Biochemist: The site is a helical surface on a Rickettsia guanosine polyphosphate pyrophosphohydrolase, where greasy side chains lie among charged and polar ones. How does a nanobody cover such a mixture without stranding groups that need water?

The target: MEDINDWQVKYENCKYADRLLSKLSELNQQVTIPVNINEITKGIYYAKKYHGSQMRQSGDPYYSHPIEVAYMVAEYAVLKIPKYYRTDMIITSLLHDTIEDTTLTENMIGRVFGKQIASQVKDLTRVKSYGKISAAEIIELLFQQKKKDVLFIKLFDRLHNMQTIGAKSPEKINKIRKETMECFLTLAAHLGIGNIEKEMIKLCAQIQKMVHH

The starting nanobody: AVQLQASGGGFVQPGGSLRLSCAASGFTFSSYIMGWFRQAPGKEREFVSAINGYGVSTYYADSVKGRFTISRDNSKNTVYLQMNSLRAEDTATYYCARAHFILSPERFRRGEVDVWGQGTQVTVSS

Structure prediction before any mutation:
Amino acid sequence: MEDINDWQVKYENCKYADRLLSKLSELNQQVTIPVNINEITKGIYYAKKYHGSQMRQSGDPYYSHPIEVAYMVAEYAVLKIPKYYRTDMIITSLLHDTIEDTTLTENMIGRVFGKQIASQVKDLTRVKSYGKISAAEIIELLFQQKKKDVLFIKLFDRLHNMQTIGAKSPEKINKIRKETMECFLTLAAHLGIGNIEKEMIKLCAQIQKMVHH
Amino acid sequence: AVQLQASGGGFVQPGGSLRLSCAASGFTFSSYIMGWFRQAPGKEREFVSAINGYGVSTYYADSVKGRFTISRDNSKNTVYLQMNSLRAEDTATYYCARAHFILSPERFRRGEVDVWGQGTQVTVSS
Repeated sequence: MEDINDWQVKYENCKYADRLLSKLSELNQQVTIPVNINEITKGIYYAKKYHGSQMRQSGDPYYSHPIEVAYMVAEYAVLKIPKYYRTDMIITSLLHDTIEDTTLTENMIGRVFGKQIASQVKDLTRVKSYGKISAAEIIELLFQQKKKDVLFIKLFDRLHNMQTIGAKSPEKINKIRKETMECFLTLAAHLGIGNIEKEMIKLCAQIQKMVHH
Repeated sequence: AVQLQASGGGFVQPGGSLRLSCAASGFTFSSYIMGWFRQAPGKEREFVSAINGYGVSTYYADSVKGRFTISRDNSKNTVYLQMNSLRAEDTATYYCARAHFILSPERFRRGEVDVWGQGTQVTVSS
């Protein structure tokens, strides 16, 4: 909370953040309602702060994942579903793992970014008081609540995990493949993002070979 | 308009085989779980089988498991039911059905149907 007034002084640029912010500046020239670059930069700061020095097995910082998810959400929103090109969607993408994986809380997100973003991040959180819930359960719940915009984020979270799957255990790889085939292909088709659907099918075939070898 | 056209029914001896087809039009076929239901005279319409949009996940009623195979060809907008080892109790009108949004074929029940096809009659008798 101390960072609300001085995060700009503490912010450190990086190649992942630069790539996202440059893309958003470009996309903002193509749309009627541009996203707020300053608020998104604050979102990057919080994602980097709370994920900290955590590393992916690839050697990239863990926070590179939510930044790439935000990039894909922004790009595909402009391309396919322009009403999803919103500041809250980008910040939620940046923070989507923070409640689950860090000490950042829903209340803290609410105080910094507002209740809408805090609620969206909570919606994407699989950890509950009684344990972790399945991808299918989260997707069905969000669909019943008519939260297709949040589901759009979840689709790209899954896509990035598949694109970077080689860093995960064989057990995790098989779980991701089965969940994708059982849940996410149907979701992608329903959201009308046909090229992502095809990409996921291709990736499922590739990662199945990894499990069998 | 969304349409489902079932065909391939007929008369067959016990132990025989039939292949049902259901041609779909008016919607993005790969987006939907598709299934087959059947209704014997004097009985309620019952679930037979379902398949997800990409044909990877399937589910069967216990009474047909091992004998019936559901498949789909998304390039032809068609779902199939291969029925082998047919029995007298398989005699029914068979209906192709589209589910509203559900994620798994095992959740496809009569209450989840948002579009019904017209039926095709299957009669199994000696």

Structural biologist: Every structure and binding effect here comes from computation, with nothing measured. Numbering runs sequentially along each chain rather than by an antibody scheme. All swaps are in the nanobody, and each variant is built on and compared with the best design so far, the baseline.

Biochemist: What's the effect of S31Y on binding?

Structural biologist: Negative, by prediction. Ser31 in CDR1 rests against the target's Ala189, and the tyrosine variant has no reliable placement. The ring may be too bulky there.

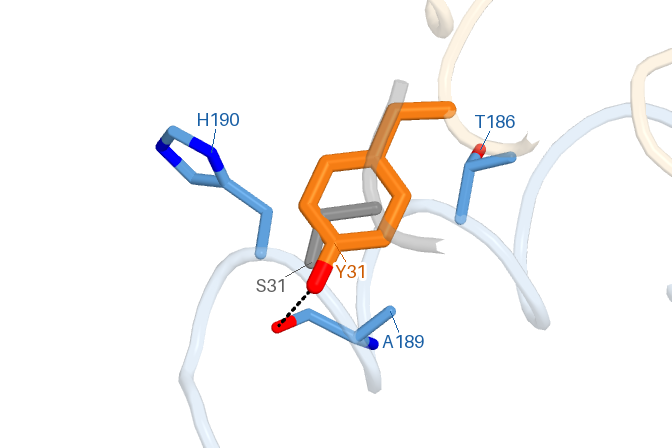
S31Y, with the old side chain gray, the new one orange, and target Thr186, Ala189 and His190 blue. Only one of the repeated predictions is pictured each time, with dashes for its possible hydrogen bonds; the discussion ignores those that don't recur across predictions.

Biochemist: Would binding suffer with S31Y/F101W?

Structural biologist: Yes, it's predicted to. Phe101 in CDR3 lies against target Phe143, Thr186 and His190. With both side chains enlarged, the binding mode is uncertain, and I can't isolate the tryptophan's share.

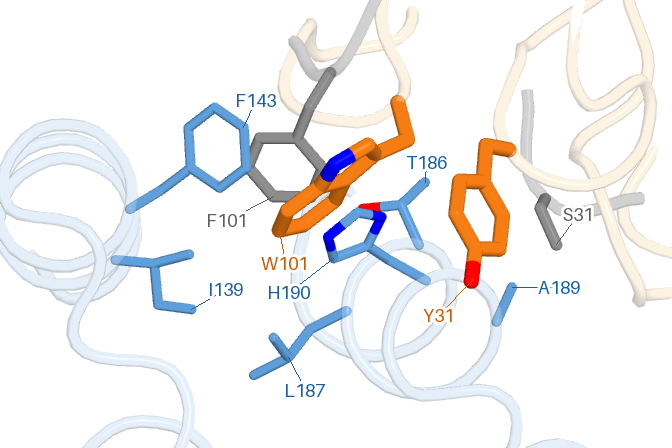
S31Y/F101W with target Phe143, Thr186, Ala189 and His190.

Biochemist: Which way does affinity move with H100T/F101V?

Structural biologist: Upward, as modelled, giving a new baseline. In CDR3, His100 has no steady partner, whereas Thr100 makes a backbone hydrogen bond to target Gln144. Val101 only grazes the surface, while neighboring Ile102 takes over target Phe143 and His190 and bonds through its backbone to target Glu140. That rearrangement seems to outweigh losing the nanobody's Arg107 salt bridge to Glu140 and some of its Tyr54 packing. Neither swap can be credited alone.

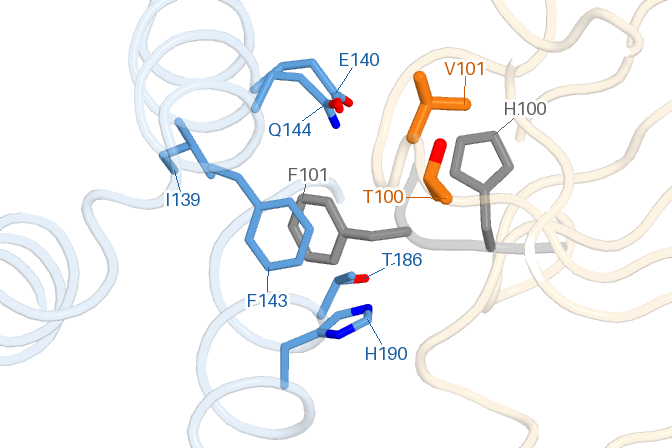
H100T/F101V with target Glu140, Phe143, Gln144 and His190.

Biochemist: What effect does T100D/I102V have?

Structural biologist: A strongly negative one on predicted binding, with no dependable pose. Valine shortens the side chain covering target Phe143, Thr186 and His190, and aspartate may be repelled by target Glu140. Either could be responsible.

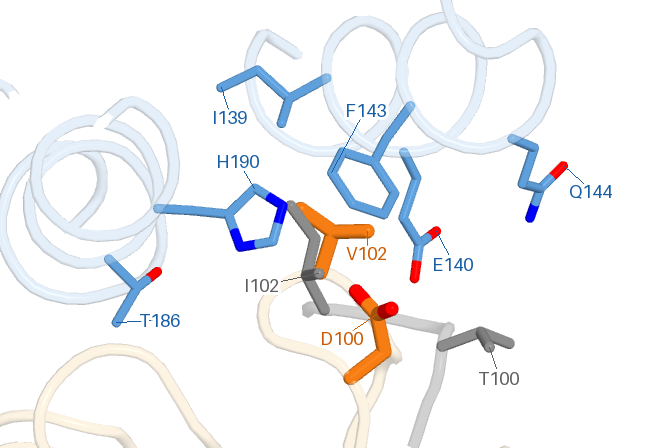
T100D/I102V with target Glu140, Phe143, Gln144 and His190.

Biochemist: Would I102F/L103F hurt binding?

Structural biologist: Yes, the prediction is weaker binding. Leu103 in CDR3 nestles among target Ala136, Ile139, Glu140, Cys183 and Thr186. The variant can't be placed with confidence, which suggests that shape matters here as well as greasiness.

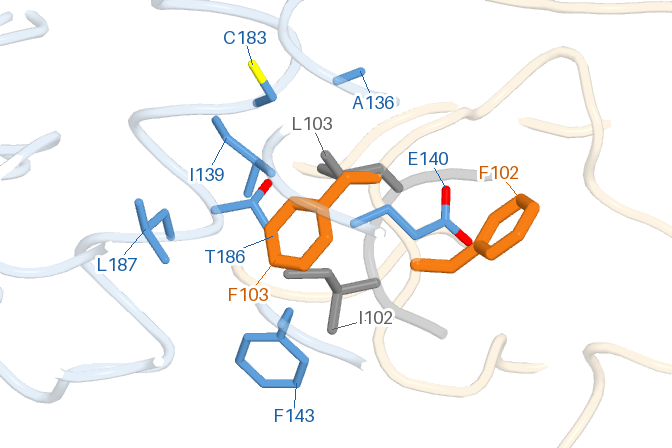
I102F/L103F with target Ala136, Ile139, Phe143 and Cys183.

Biochemist: Where does affinity go with Y54D?

Structural biologist: Sharply downward, as computed. Tyr54 in CDR2 leans on target Leu185 and hydrogen-bonds to target Glu197. Aspartate yields no trustworthy pose, and I suspect repulsion from that glutamate.

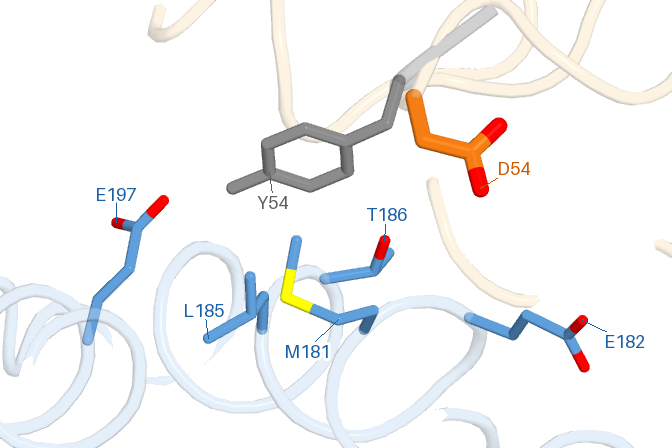
Y54D, laid onto the earlier design's pose, with target Glu182, Leu185 and Glu197.

Biochemist: And the effect of V101Y?

Structural biologist: Negative, in the prediction. The nanobody's Val101 just brushes target Glu140 and Gln144, and tyrosine leaves the complex ill-defined. A large ring may disturb how the loop presents Ile102.

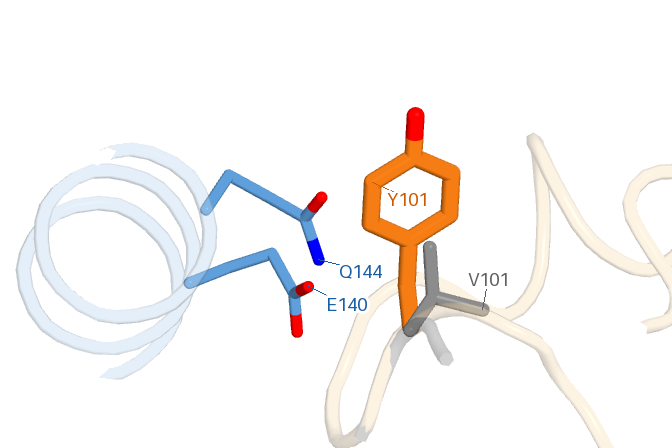
V101Y with target Glu140 and Gln144.

Biochemist: If Y32Q were made, would binding suffer?

Structural biologist: Yes, a large loss is expected. Tyr32 in CDR1 sits against target His190, and no convincing pose emerges with glutamine. A flexible amide probably can't replace the ring's broad packing surface.

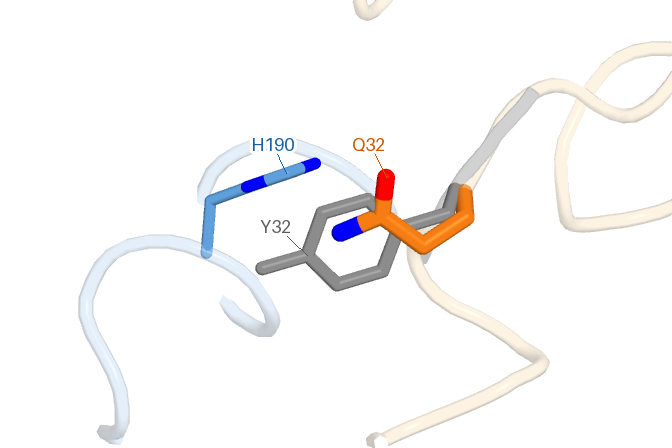
Y32Q with target His190.

Biochemist: Which direction does S30N/S31A take affinity?

Structural biologist: Upward, by prediction, and both swaps are kept. Ala31 retains serine's contact with target Ala189 and its backbone hydrogen bond to target His190, and adds packing against that histidine. Asn30 only skims target Ala189 and Glu197, while the nanobody's Tyr54 gains contacts. A methyl may suit this snug spot better than a hydroxyl, though the swaps aren't separated.

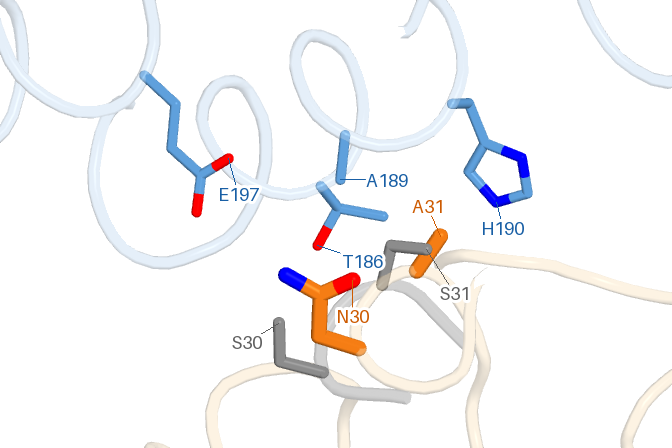
S30N/S31A with target Ala189, His190 and Glu197.

Biochemist: What's the effect of A31I?

Structural biologist: Strongly negative, as modelled. Alanine fits closely against target Ala189 and His190, whereas isoleucine gives no settled pose. As with tyrosine, bulk may push the backbone away from its hydrogen bond.

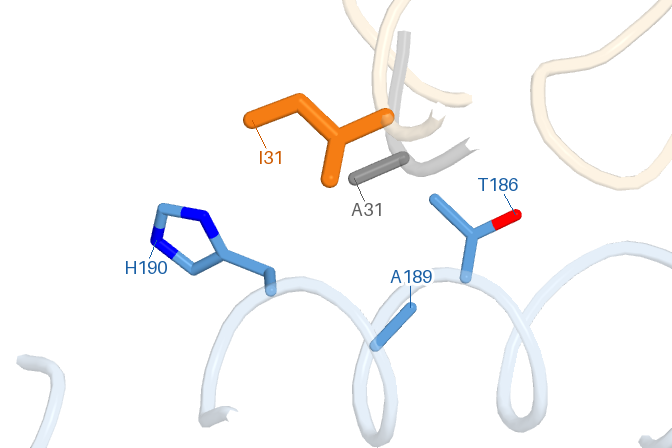
A31I with target Thr186, Ala189 and His190.

Biochemist: Would binding suffer with S104L?

Structural biologist: No, it's actually predicted to improve, so leucine joins the baseline. Ser104 in CDR3 hardly reaches target Glu140. Leu104 packs against target Glu137 and Glu140 and adds a backbone hydrogen bond to the latter. Glutamate has a hydrocarbon stem, which leucine can plausibly cover while leaving the charged tip available.

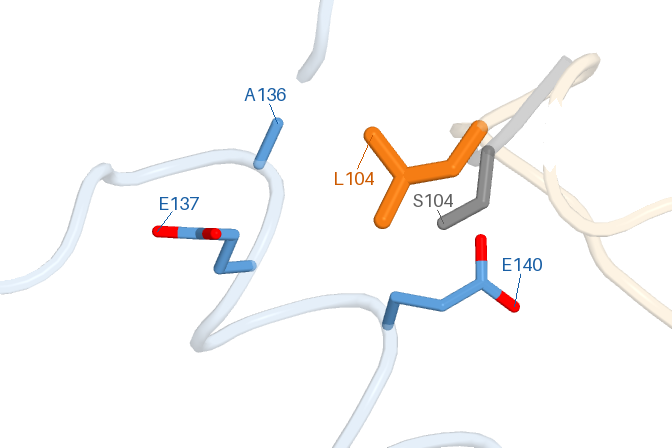
S104L with target Ala136, Glu137 and Glu140.

Biochemist: Which way does affinity move with L104K?

Structural biologist: Downward, as computed. Lys104 makes only glancing contact with target Ala136 and Glu140, losing leucine's packing and backbone bond. No salt bridge appears, so an opposite charge nearby seems insufficient by itself.

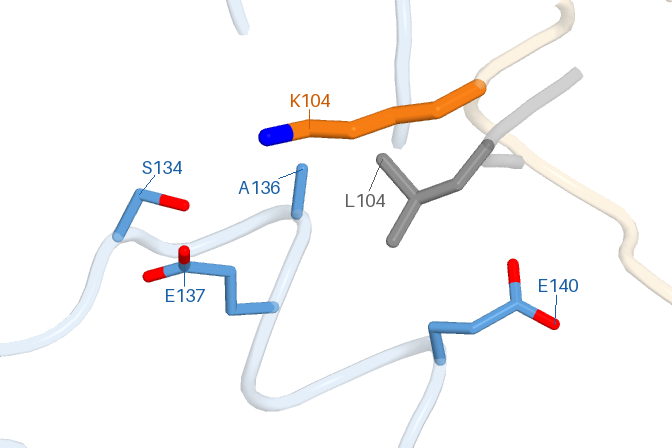
L104K with target Ala136, Glu137 and Glu140.

Biochemist: The effect of Y54F?

Structural biologist: Neutral, by prediction, so the baseline stands. Phe54 loses the hydrogen bond to target Glu197 but rests on target Leu185 and Thr186. The hydroxyl apparently adds little overall.

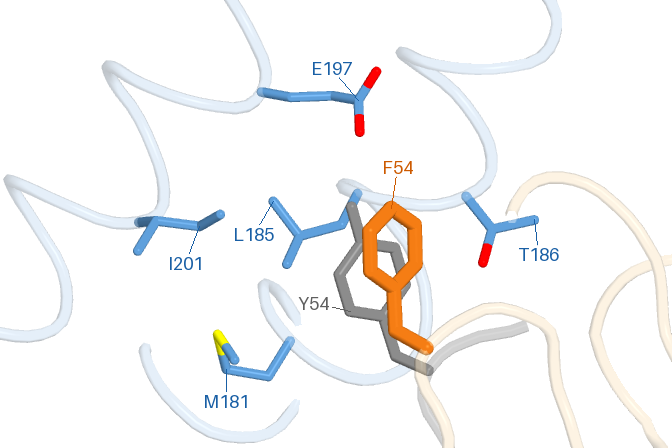
Y54F with target Leu185, Thr186 and Glu197.

Biochemist: Would Y54T hurt binding?

Structural biologist: No, modelled binding improves, and threonine is carried forward. Thr54 gives up target Leu185 and Glu197 and merely grazes target Met181, so the contacts don't explain the gain. It does suggest that aspartate's problem is its charge, since the ring is dispensable.

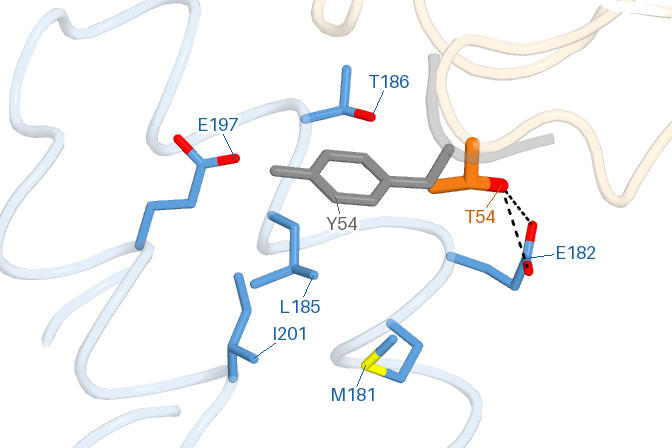
Y54T with target Met181, Leu185 and Glu197.

Biochemist: Where does affinity go with I102Y/L103K?

Structural biologist: Steeply downward, in the prediction, with no credible pose. The original pair covers the target's hydrophobic patch around Ile139 and Phe143. Burying lysine's charge there could be costly, as could fitting tyrosine's ring.

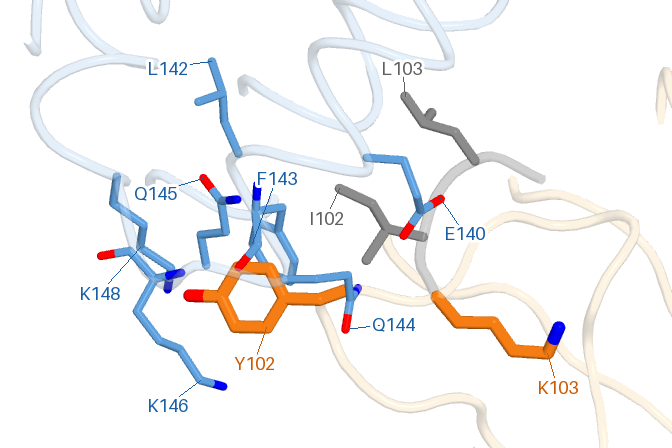
I102Y/L103K, laid onto the earlier design's pose, with target Glu140, Phe143 and Gln144.

Biochemist: What effect does I102H have?

Structural biologist: A strongly negative one, as computed. His102 hydrogen-bonds to target Glu140 and Gln144 but abandons target Phe143 and His190. The nanobody's Thr100 loses its backbone bond, and Leu103 some packing. Even with new hydrogen bonds from CDR2, polar contacts seem a poor trade for isoleucine's hydrophobic fit.

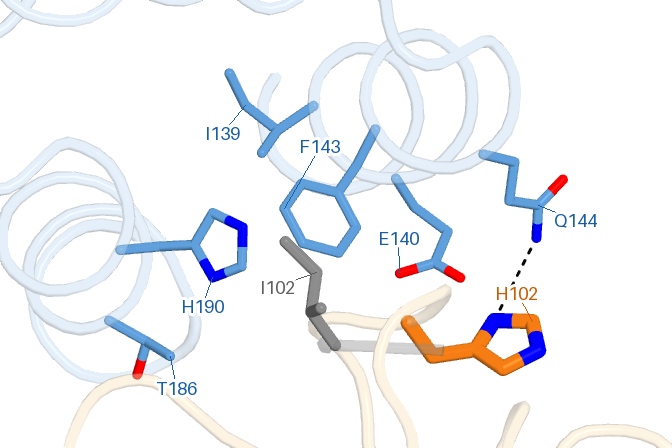
I102H with target Glu140, Phe143, Gln144 and His190.

Biochemist: Would binding suffer with A31H/I102Y?

Structural biologist: Yes, heavily, by prediction. The nanobody's Ala31 and Ile102 both touch target His190, and the variant's placement is unresolved. Two rings might crowd that histidine, but I can't divide the blame.

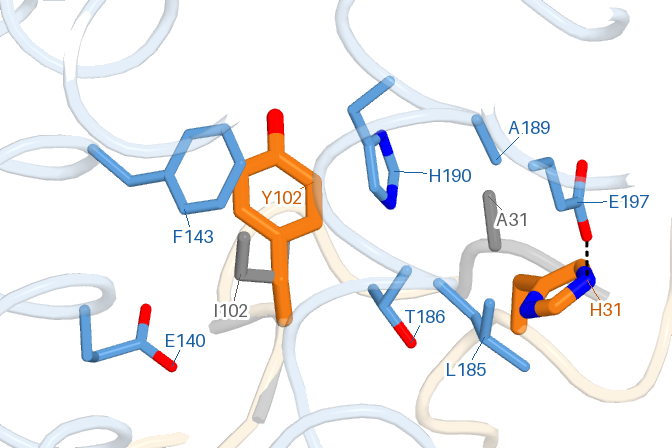
A31H/I102Y with target Phe143, Ala189 and His190.

Biochemist: Which design comes out best overall?

Structural biologist: The one carrying S30N/S31A/Y54T/H100T/F101V/S104L. It's predicted to bind far better than the start, with a confidently modelled interface.

Its sequence: AVQLQASGGGFVQPGGSLRLSCAASGFTFNAYIMGWFRQAPGKEREFVSAINGTGVSTYYADSVKGRFTISRDNSKNTVYLQMNSLRAEDTATYYCARATVILLPERFRRGEVDVWGQGTQVTVSS

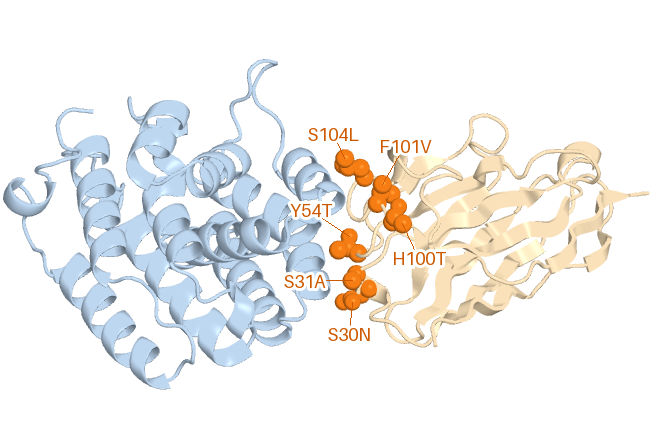
The whole final complex, with the target pale blue, the nanobody pale orange and side chains that differ from the start as orange spheres.

Biochemist: So what does this target want from a binder?

Structural biologist: The predictions favor an aliphatic run in CDR3: Ile102 on target Phe143 and His190, Leu103 among target Ala136, Ile139, Cys183 and Thr186, and Leu104 across target Glu137 and Glu140. All three make backbone hydrogen bonds to Glu140. Compact residues precede them, Val101 touching that same glutamate and Thr100 bonding through its backbone to target Gln144.

In CDR1, they favor a tiny Ala31 and an aromatic Tyr32 against target His190, with Asn30 hydrogen-bonding to target Glu197. At CDR2 position 54, small, neutral threonine fares best of those tried.

They disfavor bulk at nanobody positions 31 and 101, glutamine at 32, and charge in the form of Asp54 or Lys104. Every variant that puts a ring at 102 or replaces Leu103 also loses predicted affinity, though mostly in pairs of swaps that leave individual effects uncertain.